Client: The target is a protein adenylyltransferase, with this sequence: MVENSPVAPSRDTIQFMAILRQNLPEISRKYKVSYLGIFGSYVRGEQGPESDLDILVEFEEAPGFFEYIQLEDYLSEILGVKVDLVMKSALKPAIGKHILEEVVAV

The starting antibody Fv, numbered sequentially along each chain, is: VH: QVQLVQSGAEVKKPGASVKVSCKAFGYTFDIYNIHWVRQAPGQGLEWVGWIKPSSGLTNYAQKFQGRVTMTRDTSISTAYMELSRLRSDDTAVYYCARFSALLLALDIWGQGTMVTVSS VL: DIQMTQSPSSVSASVGDRVTIACRASESDGDYLNWYQQRPGKAPQLLIYAASTLQSGVPSRFSGSGSGTDFTLTINSLQPEDFATYYCQQYSNDVITFGGGTKLEIK

Predicted structure:
């Protein structure tokens, strides 16, 4: 059951958003990224000590395998947390609907 | 305090295998890839490959494909490189190094592990 | 993929000299060129990254320059502790390539 009161973003989530917004121009230019958003346990306030940070991404141009890994590694390093980078185009309809309903755009 | 500490020197015969360990201290192991680089006596640096600790994904230099296996144990912040079917020209110091995706460089290096292959 | 050619392979110089080491990549890969210093019997250490940015703790007498395929490491006013082997290194498609090294010897 979801309470009517909005859940305030955690300190970590606010910090992650600030870092991502600060770096967005470079990320967009270097990696041809058109969209970033945070979703999953950190947005829902359900994260544990071993939780990955889920990041939804769209690209202007499809990256190669190693460019994709490089972006994920870069995001993990600047955020200080293990990032699970998910392409919007790879979402299956049922799961994708839930992700898109909760995602917080950078 | 950030450092990589490697296992001790090894002496092996041709045809054997060697497994070198690399333990990370002072940083979050899962965030940075670990590269392996070797250096034969009196020679330059030669890249062997890398492992991404969070997933176990690896990428090996073509020369070592089929003979090298890189693994990790994230619970003890340790990376491993195993080289099989050893030959005398595998005699080298083997380094592990941390890759910074921010710098795009190997910013922290282990002390090296001498592996000697002789009959 | 990328081949790295360093020149010279060795250089003899005196304390106080200005020394220049060249590195040429077979292909351009932006400014992802790095320099490492390796003193005898020690592990390499990152000296310069992104062609020209000094790693923390590196003396200002070291400088890097270049872009595209041609890069230079310069030591202004050589010191005794600078006698070492220097490697350039490029990163492309998650593959690392080292130059052959330049050994800097005291004259």
């Amino acid at each position: 059951m979801v309470e009517n009161s909005p859940v305030a973003p955690s300190r970590d989530t606010i910090q992650f958003m600030a870092i991502l917004r600060q770096n967005l121009p470079e990320i967009s230019r270097k990696y041809k990224v058109s969209y970033l958003g945070i979703f999953g346990s950190y947005v829902r306030g359900e994260q544990g000590p071993e939780s990955d940070l889920d990041i939804l991404v769209e690209f202007e141009e499809a990256p190669g395998f190693f460019e994709y890994i490089q972006l994920e590694d870069y995001l993990s390093e600047i955020l200080g947390v293990k990032v699970d980078l998910v392409m919007k185009s790879a979402l299956k309809p049922a799961i994708g609907k839930h992700i898109l309903e909760e995602v917080v755009a950078v | 305090q950030v450092q990589l500490v490697q296992s001790g020197a090894e002496v092996k015969k041709p045809g054997a295998s060697v497994k070198v360990s690399c333990k990370a201290f002072g940083y979050t192991f899962d965030i940075y890839n670990i590269h392996w680089v070797r250096q034969a006596p009196g020679q330059g640096l030669e890249w062997v490959g890398w492992i991404k600790p969070s997933s176990g994904l690896t990428n090996y230099a073509q020369k070592f494909q089929g003979r090298v296996t890189m693994t990790r144990d994230t619970s003890i912040s340790t990376a491993y490189m195993e080289l099989s079917r050893l030959r005398s020209d595998d005699t080298a110091v083997y380094y592990c190094a941390r890759f910074s995706a921010l710098l795009l460089a190997l910013d922290i290096w282990g002390q090296g592990t001498m592996v000697t292959v002789s009959s | 993929d990328i081949q790295m050619t360093q020149s010279p392979s060795s250089v003899s110089a005196s304390v106080g000299d200005r020394v220049t080491i060249a590195c040429r990549a077979s292909e351009s890969d932006g400014d992802y060129l790095n320099w490492y210093q390796q003193r005898p019997g020690k592990a390499p250490q990152l000296l310069i990254y992104a062609a020209s940015t000094l790693q923390s703790g590196v003396p200002s007498r070291f400088s890097g320059s270049g872009s595209g395929t041609d890069f230079t490491l310069t030591i202004n006013s050589l010191q005794p502790e600078d006698f070492a082997t220097y490697y350039c290194q490029q990163y492309s498609n998650d593959v690392i390539t080292f130059g052959g090294g330049t050994k800097l010897e005291i004259k």

Consultant: All structures and effects here are computed rather than measured, and come from comparing predicted interfaces.

Client: What happens with N to P at position H:33 in the heavy chain, together with N to L at position L:93 in the light chain?

Consultant: H:N33 hydrogen-bonds to target D73, and L:N93 grazes target F66. This variant comes out far behind the starting design, our reference, in the prediction. Proline rests against D73 but cannot donate a hydrogen bond, while the leucine only brushes target E67. The lost bond is a plausible cause, though the pair does not separate the two substitutions.

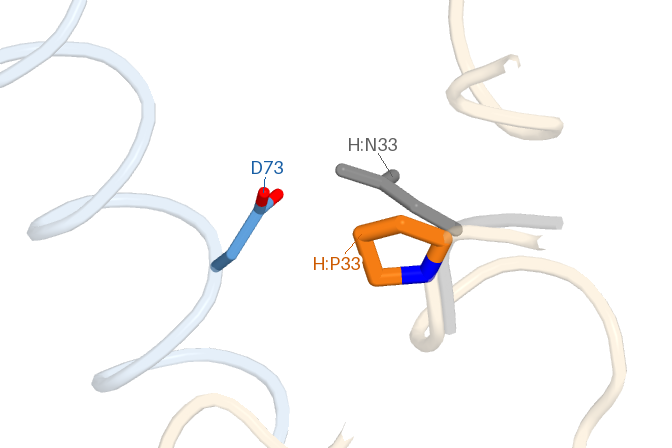
N to P at position H:33 beside target D73, with the old side chain gray, the new one orange and the target blue. Here and below, any dashes link polar atoms that lie close in one sampled model; the text follows the consensus of the predictions, so the two can differ.

Client: How about Y to K at position H:32?

Consultant: This CDR-H1 tyrosine lies against target E77. The predicted effect is negative. Lysine forms a salt bridge with E77, but neighbouring H:I31 loses its contact there. An exposed charge pair may not repay the loss of a ring that helps position the loop.

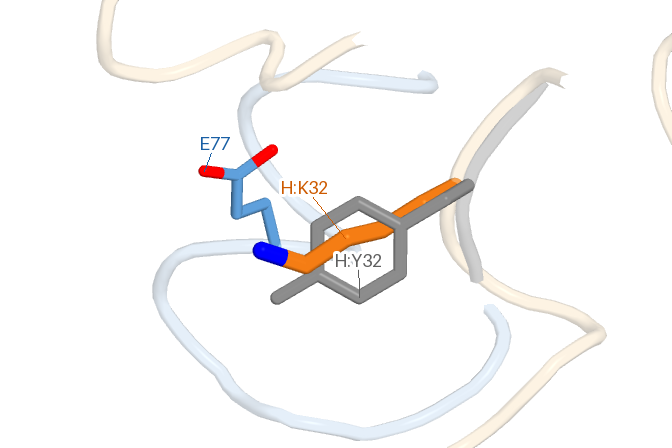
Y to K at position H:32, with target E77.

Client: And L to V at position H:102?

Consultant: The leucine, in CDR-H3, touches target Y74 and E77, and its backbone hydrogen-bonds to E77. The modelled interface improves, and this variant becomes the reference. Valine makes the same contacts, so they do not explain the gain. Perhaps its shorter, branched side chain gives up less freedom on binding.

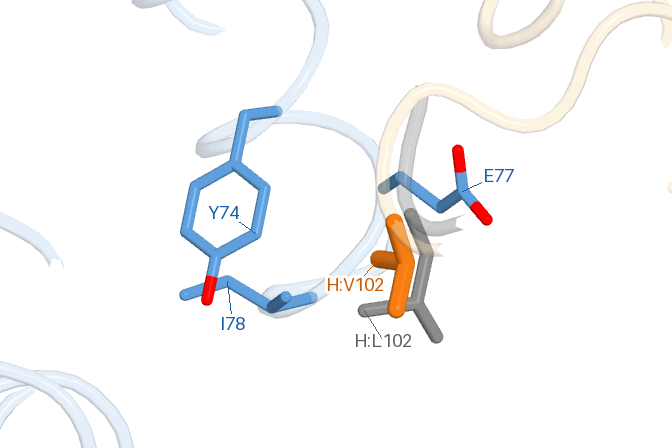
L to V at position H:102, with target Y74, E77 and I78.

Client: What about Y to H at position H:32 with Y to L at position L:91?

Consultant: H:Y32 leans on target E77, while L:Y91 just reaches target Q70. The variant is less likely to bind, by the model. Both contacts persist, and H:L104 and L:N93 settle against target Q70 and F66 respectively, but H:I31 again loses E77. That loss may matter, although either substitution could be responsible.

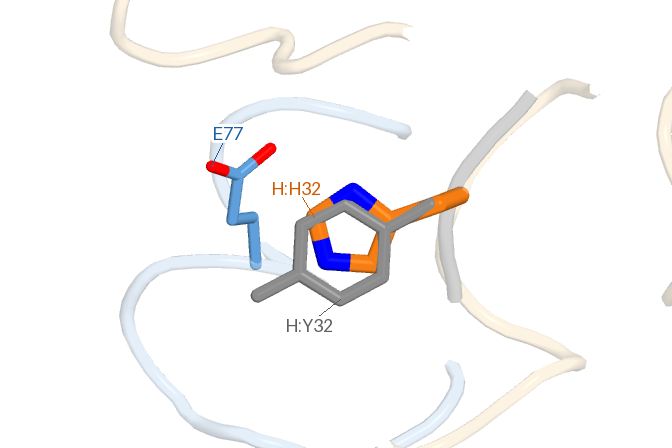
Y to H at position H:32, with target E77.

Client: Suppose I to Q at position H:31 is combined with N to Y at position L:93?

Consultant: H:I31 sits among target S76, E77, G80 and V81, where a helix gives way to a loop, and L:N93 skims target F66. The modelled interface deteriorates sharply. Glutamine keeps only G80, hydrogen-bonding to its backbone, and H:V102 loses its backbone bond to E77. The tyrosine spreads over target F66, E67 and Q70. I suspect the disruption around H:31 outweighs that added contact, but neither substitution is isolated.

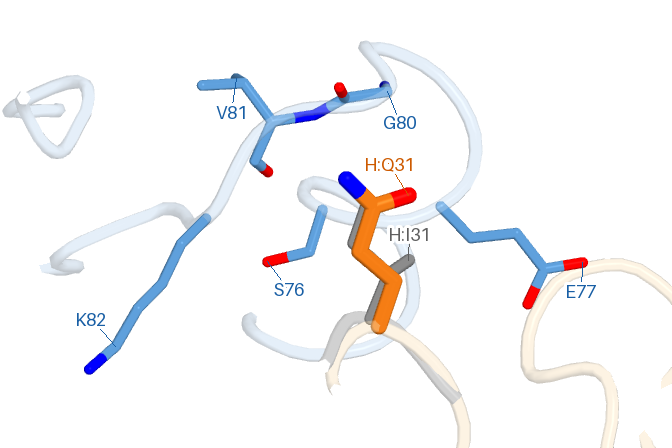
I to Q at position H:31, with target S76, E77, G80, V81 and K82.

Client: What does K to V at position H:52 do?

Consultant: This CDR-H2 lysine forms salt bridges with target E72 and D73. The variant is predicted to bind more weakly. Valine manages only a glancing contact with target I69, and the likely cost is leaving two acidic side chains without their positive partner.

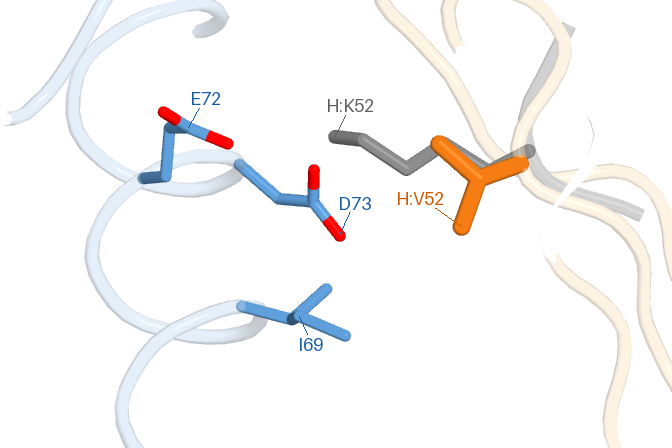
K to V at position H:52, with target I69, E72 and D73.

Client: How does V to N at position H:102 compare?

Consultant: Valine contacts target Y74 and E77, with a backbone bond to the latter. Asparagine comes out behind in the prediction. It preserves both interactions with E77 but loses Y74. Since leucine and valine both reach that ring, a nonpolar side chain seems to suit this spot.

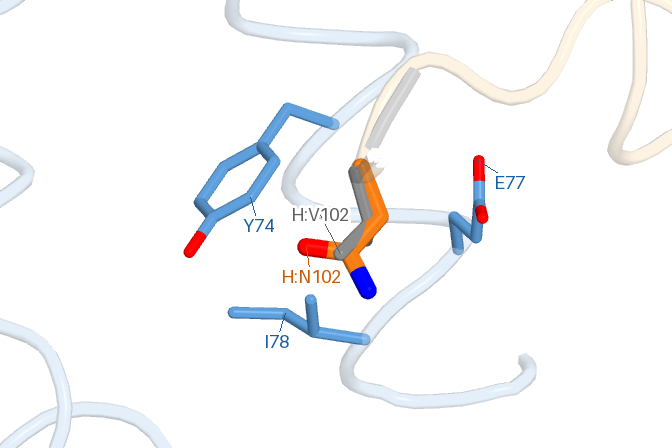
V to N at position H:102, with target Y74, E77 and I78.

Client: What about Y to H at position H:32 on its own?

Consultant: The reference still has tyrosine against target E77, and replacing it has a negative predicted effect. Histidine touches E77 too, but H:I31 loses its contact with that residue and H:V102 its backbone bond. Taken with the lysine result, this suggests that tyrosine helps hold its neighbours in place around E77.

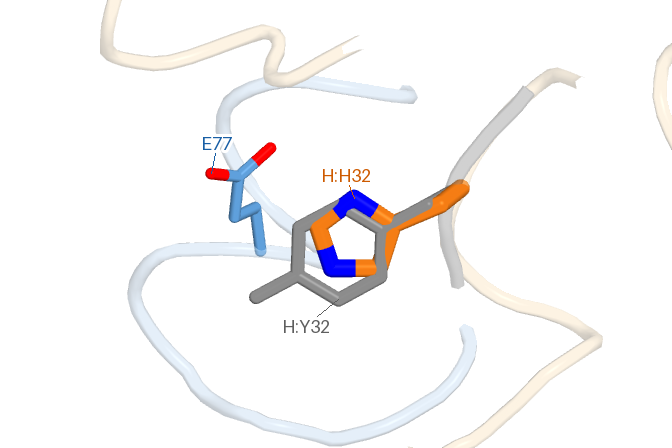
Y to H at position H:32, shown beside target E77.

Client: And S to D at position H:54?

Consultant: The serine, in CDR-H2, rests against K82 in a target loop. By the model, this variant is less likely to bind. Aspartate keeps the contact and adds a salt bridge, so the contacts do not account for the result. Stripping water from the new charge, near a rather acidic target surface, may cost more than the bridge returns.

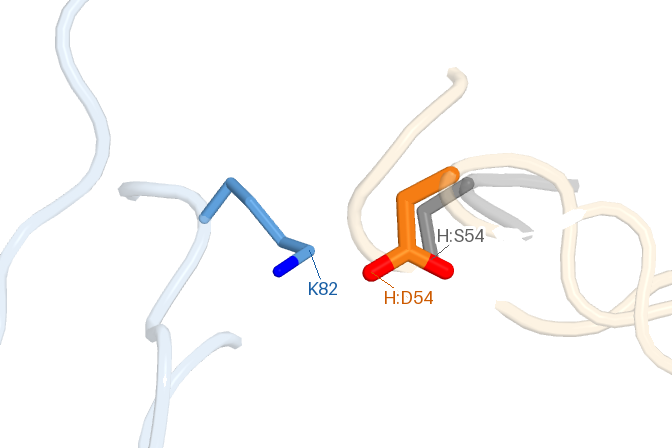
S to D at position H:54, with target K82.

Client: What follows from N to D at position H:33?

Consultant: Asparagine supplies a hydrogen bond to target D73. The predicted effect is strongly negative. Aspartate puts a negative charge next to D73, and H:K52 loses its salt bridge to target E72. Repulsion probably contributes, and both aspartate and proline lack the donor that asparagine offers.

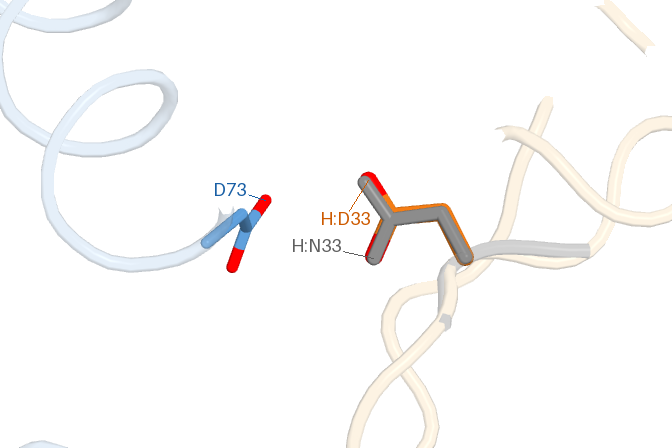
N to D at position H:33, with target D73.

Client: How does I to F at position H:31 fare?

Consultant: Isoleucine fits against target S76, E77, G80 and V81. The variant is predicted to bind much more weakly. Phenylalanine retains only G80 and V81, while the H:K52 bridge to target E72 and the H:V102 backbone bond to E77 both disappear. Being hydrophobic is apparently not enough, and the ring may be too bulky to let the surrounding loops seat.

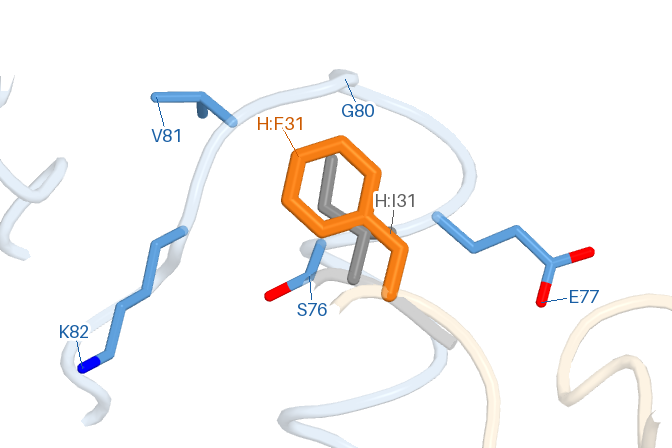
I to F at position H:31, with target S76, E77, G80, V81 and K82.

Client: What about D to L at position H:30 alongside Y to E at position L:32?

Consultant: H:D30 has no stable contact with the target, and L:Y32, in CDR-L1, lies against target K30. The pair comes out ahead in the prediction, so both substitutions enter the reference. The leucine only grazes target K82 and the glutamate scarcely reaches K30, which explains little. Removing a negative charge near the acidic helix could help, as could a loose attraction to K30, but neither substitution can be credited alone.

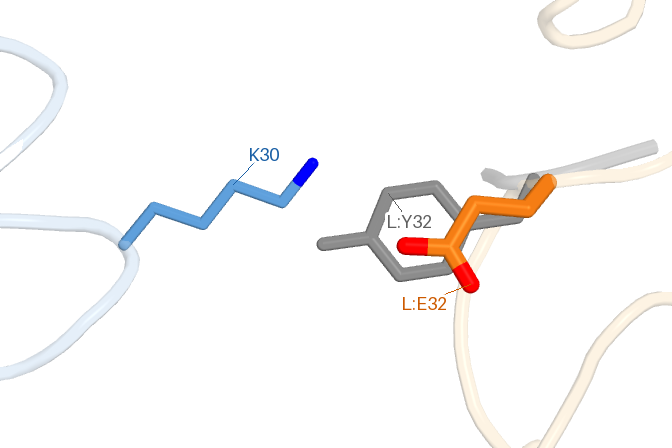
Y to E at position L:32, with target K30.

Client: And L to Y at position H:57?

Consultant: This CDR-H2 leucine covers target F65 and I69. The prediction is essentially unchanged, and the reference keeps leucine. Tyrosine holds both contacts and adds target F66, suggesting that the patch accepts either an aliphatic or an aromatic partner here without rewarding the extra reach.

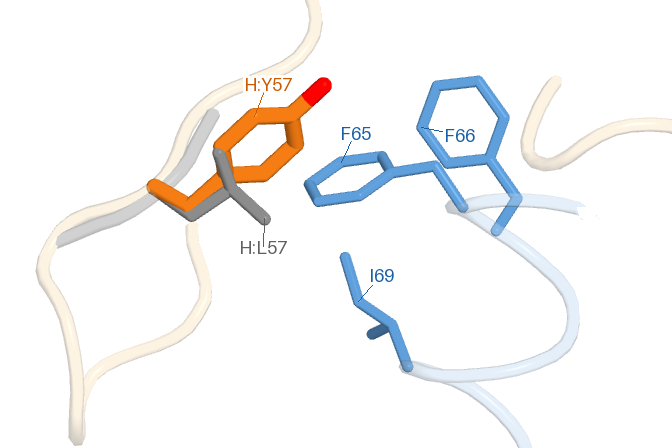
L to Y at position H:57, with target F65, F66 and I69.

Client: What happens with D to M at position L:94?

Consultant: The aspartate, in CDR-L3, sits against target F66. This variant is predicted to bind more tightly and becomes the reference. Methionine reaches target F66, I69 and Q70. In addition, L:Y91 now presses against Q70 and hydrogen-bonds to it, and L:N93 closes onto F66. A flexible nonpolar chain probably suits this hydrophobic patch better than a charge, letting the loop settle closer.

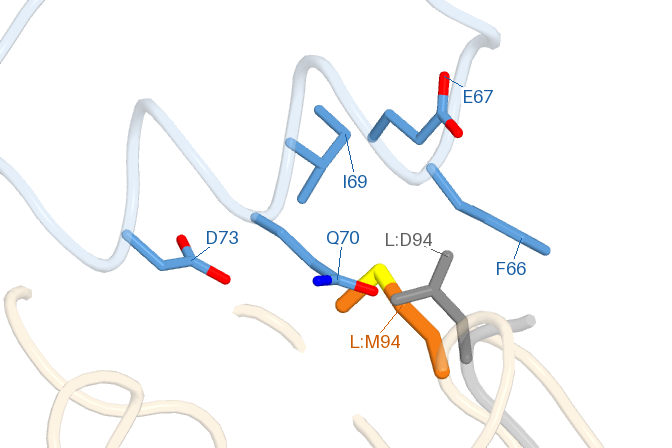
D to M at position L:94, with target F66, E67, I69, Q70 and D73.

Client: How about I to V at position H:31?

Consultant: Isoleucine still meets target S76, E77, G80 and V81. Valine comes out about level in the prediction, so isoleucine stays. The smaller residue gives up only G80. Glutamine and phenylalanine both keep G80 yet lose S76 and E77, so a snug fit against those two helix residues seems to matter more.

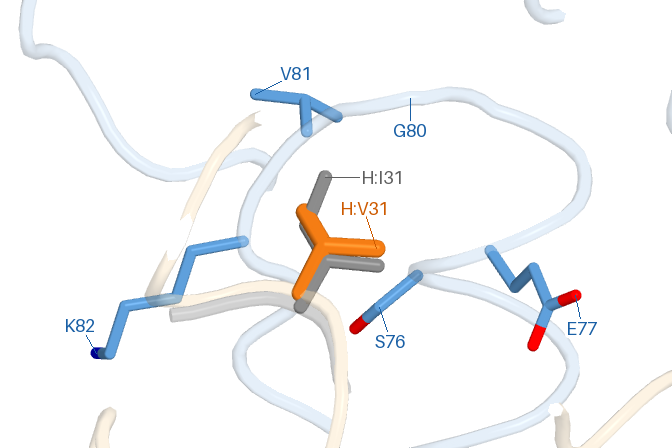
I to V at position H:31, with target S76, E77, G80, V81 and K82.

Client: What does A to Y at position H:101 do?

Consultant: This CDR-H3 alanine nestles against target D73 and Y74, with a backbone hydrogen bond to target E77. The modelled interface deteriorates greatly. Tyrosine keeps those interactions, reaches target Q70 and hydrogen-bonds to D73, but H:N33 loses its own bond to D73. The large ring probably crowds the site and displaces a more useful partner.

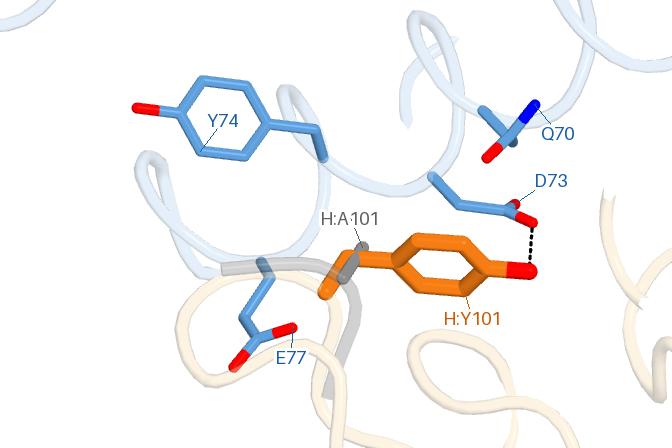
A to Y at position H:101, with target Q70, D73, Y74 and E77.

Client: And I to N at position H:31 together with S to N at position H:100?

Consultant: H:I31 occupies the patch formed by target S76, E77, G80 and V81, and H:S100 hydrogen-bonds to E77. The variant is far less likely to bind, by the model. Its placement on the target is too uncertain to describe new contacts. Disturbing two partners of E77 at once may be the cause, but their shares cannot be separated.

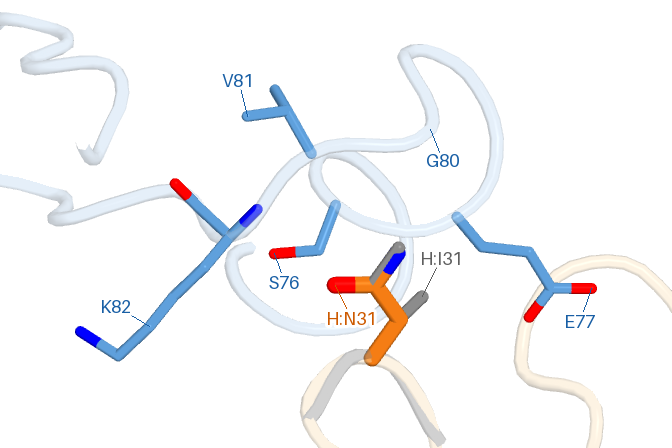
I to N at position H:31, overlaid on the reference pose, with target S76, E77, G80, V81 and K82.

Client: Which design ranks highest overall?

Consultant: The one carrying L to V at position H:102, D to L at position H:30, Y to E at position L:32 and D to M at position L:94. It comes out far ahead of the start in the prediction, with a confidently modelled interface.

Its sequence is: VH: QVQLVQSGAEVKKPGASVKVSCKAFGYTFLIYNIHWVRQAPGQGLEWVGWIKPSSGLTNYAQKFQGRVTMTRDTSISTAYMELSRLRSDDTAVYYCARFSAVLLALDIWGQGTMVTVSS VL: DIQMTQSPSSVSASVGDRVTIACRASESDGDELNWYQQRPGKAPQLLIYAASTLQSGVPSRFSGSGSGTDFTLTINSLQPEDFATYYCQQYSNMVITFGGGTKLEIK

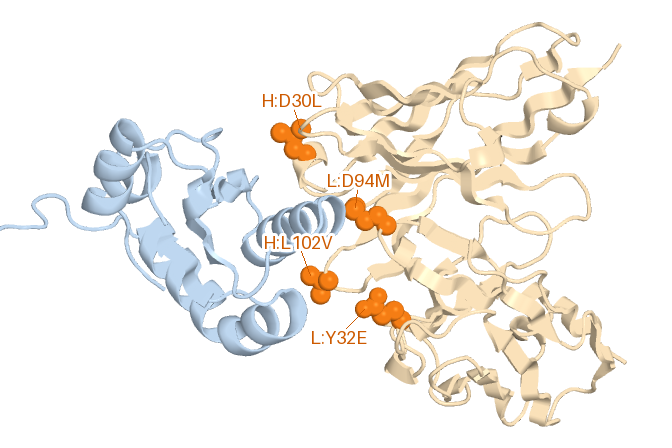
The whole final complex, with the target pale blue, the binder pale orange and side chains that differ from the start as orange spheres.

Client: So what does this target want from a binder?

Consultant: Along the target's acidic helix, the predictions favor a positive H:K52 facing E72 and D73, a neutral donor at H:N33 for D73, and H:Y32 against E77. H:S100 and the CDR-H3 backbone also hydrogen-bond to E77. Nearby, compact nonpolar side chains do best: isoleucine or valine at H:31, alanine at H:101 and valine at H:102.

On the target's hydrophobic patch of F65, F66 and I69, they favor methionine over aspartate at L:94 and accept leucine or tyrosine at H:57. H:W50 and H:N59 also contact F66, though no variant tests them. Leucine at H:30 and glutamate at L:32 are supported only as a pair.

The predictions argue against bulky rings at H:31 and H:101, aspartate at H:33 or H:54, proline at H:33 and asparagine at H:102. They favor preserving the network around target D73 and E77 over adding contacts or salt bridges at its expense.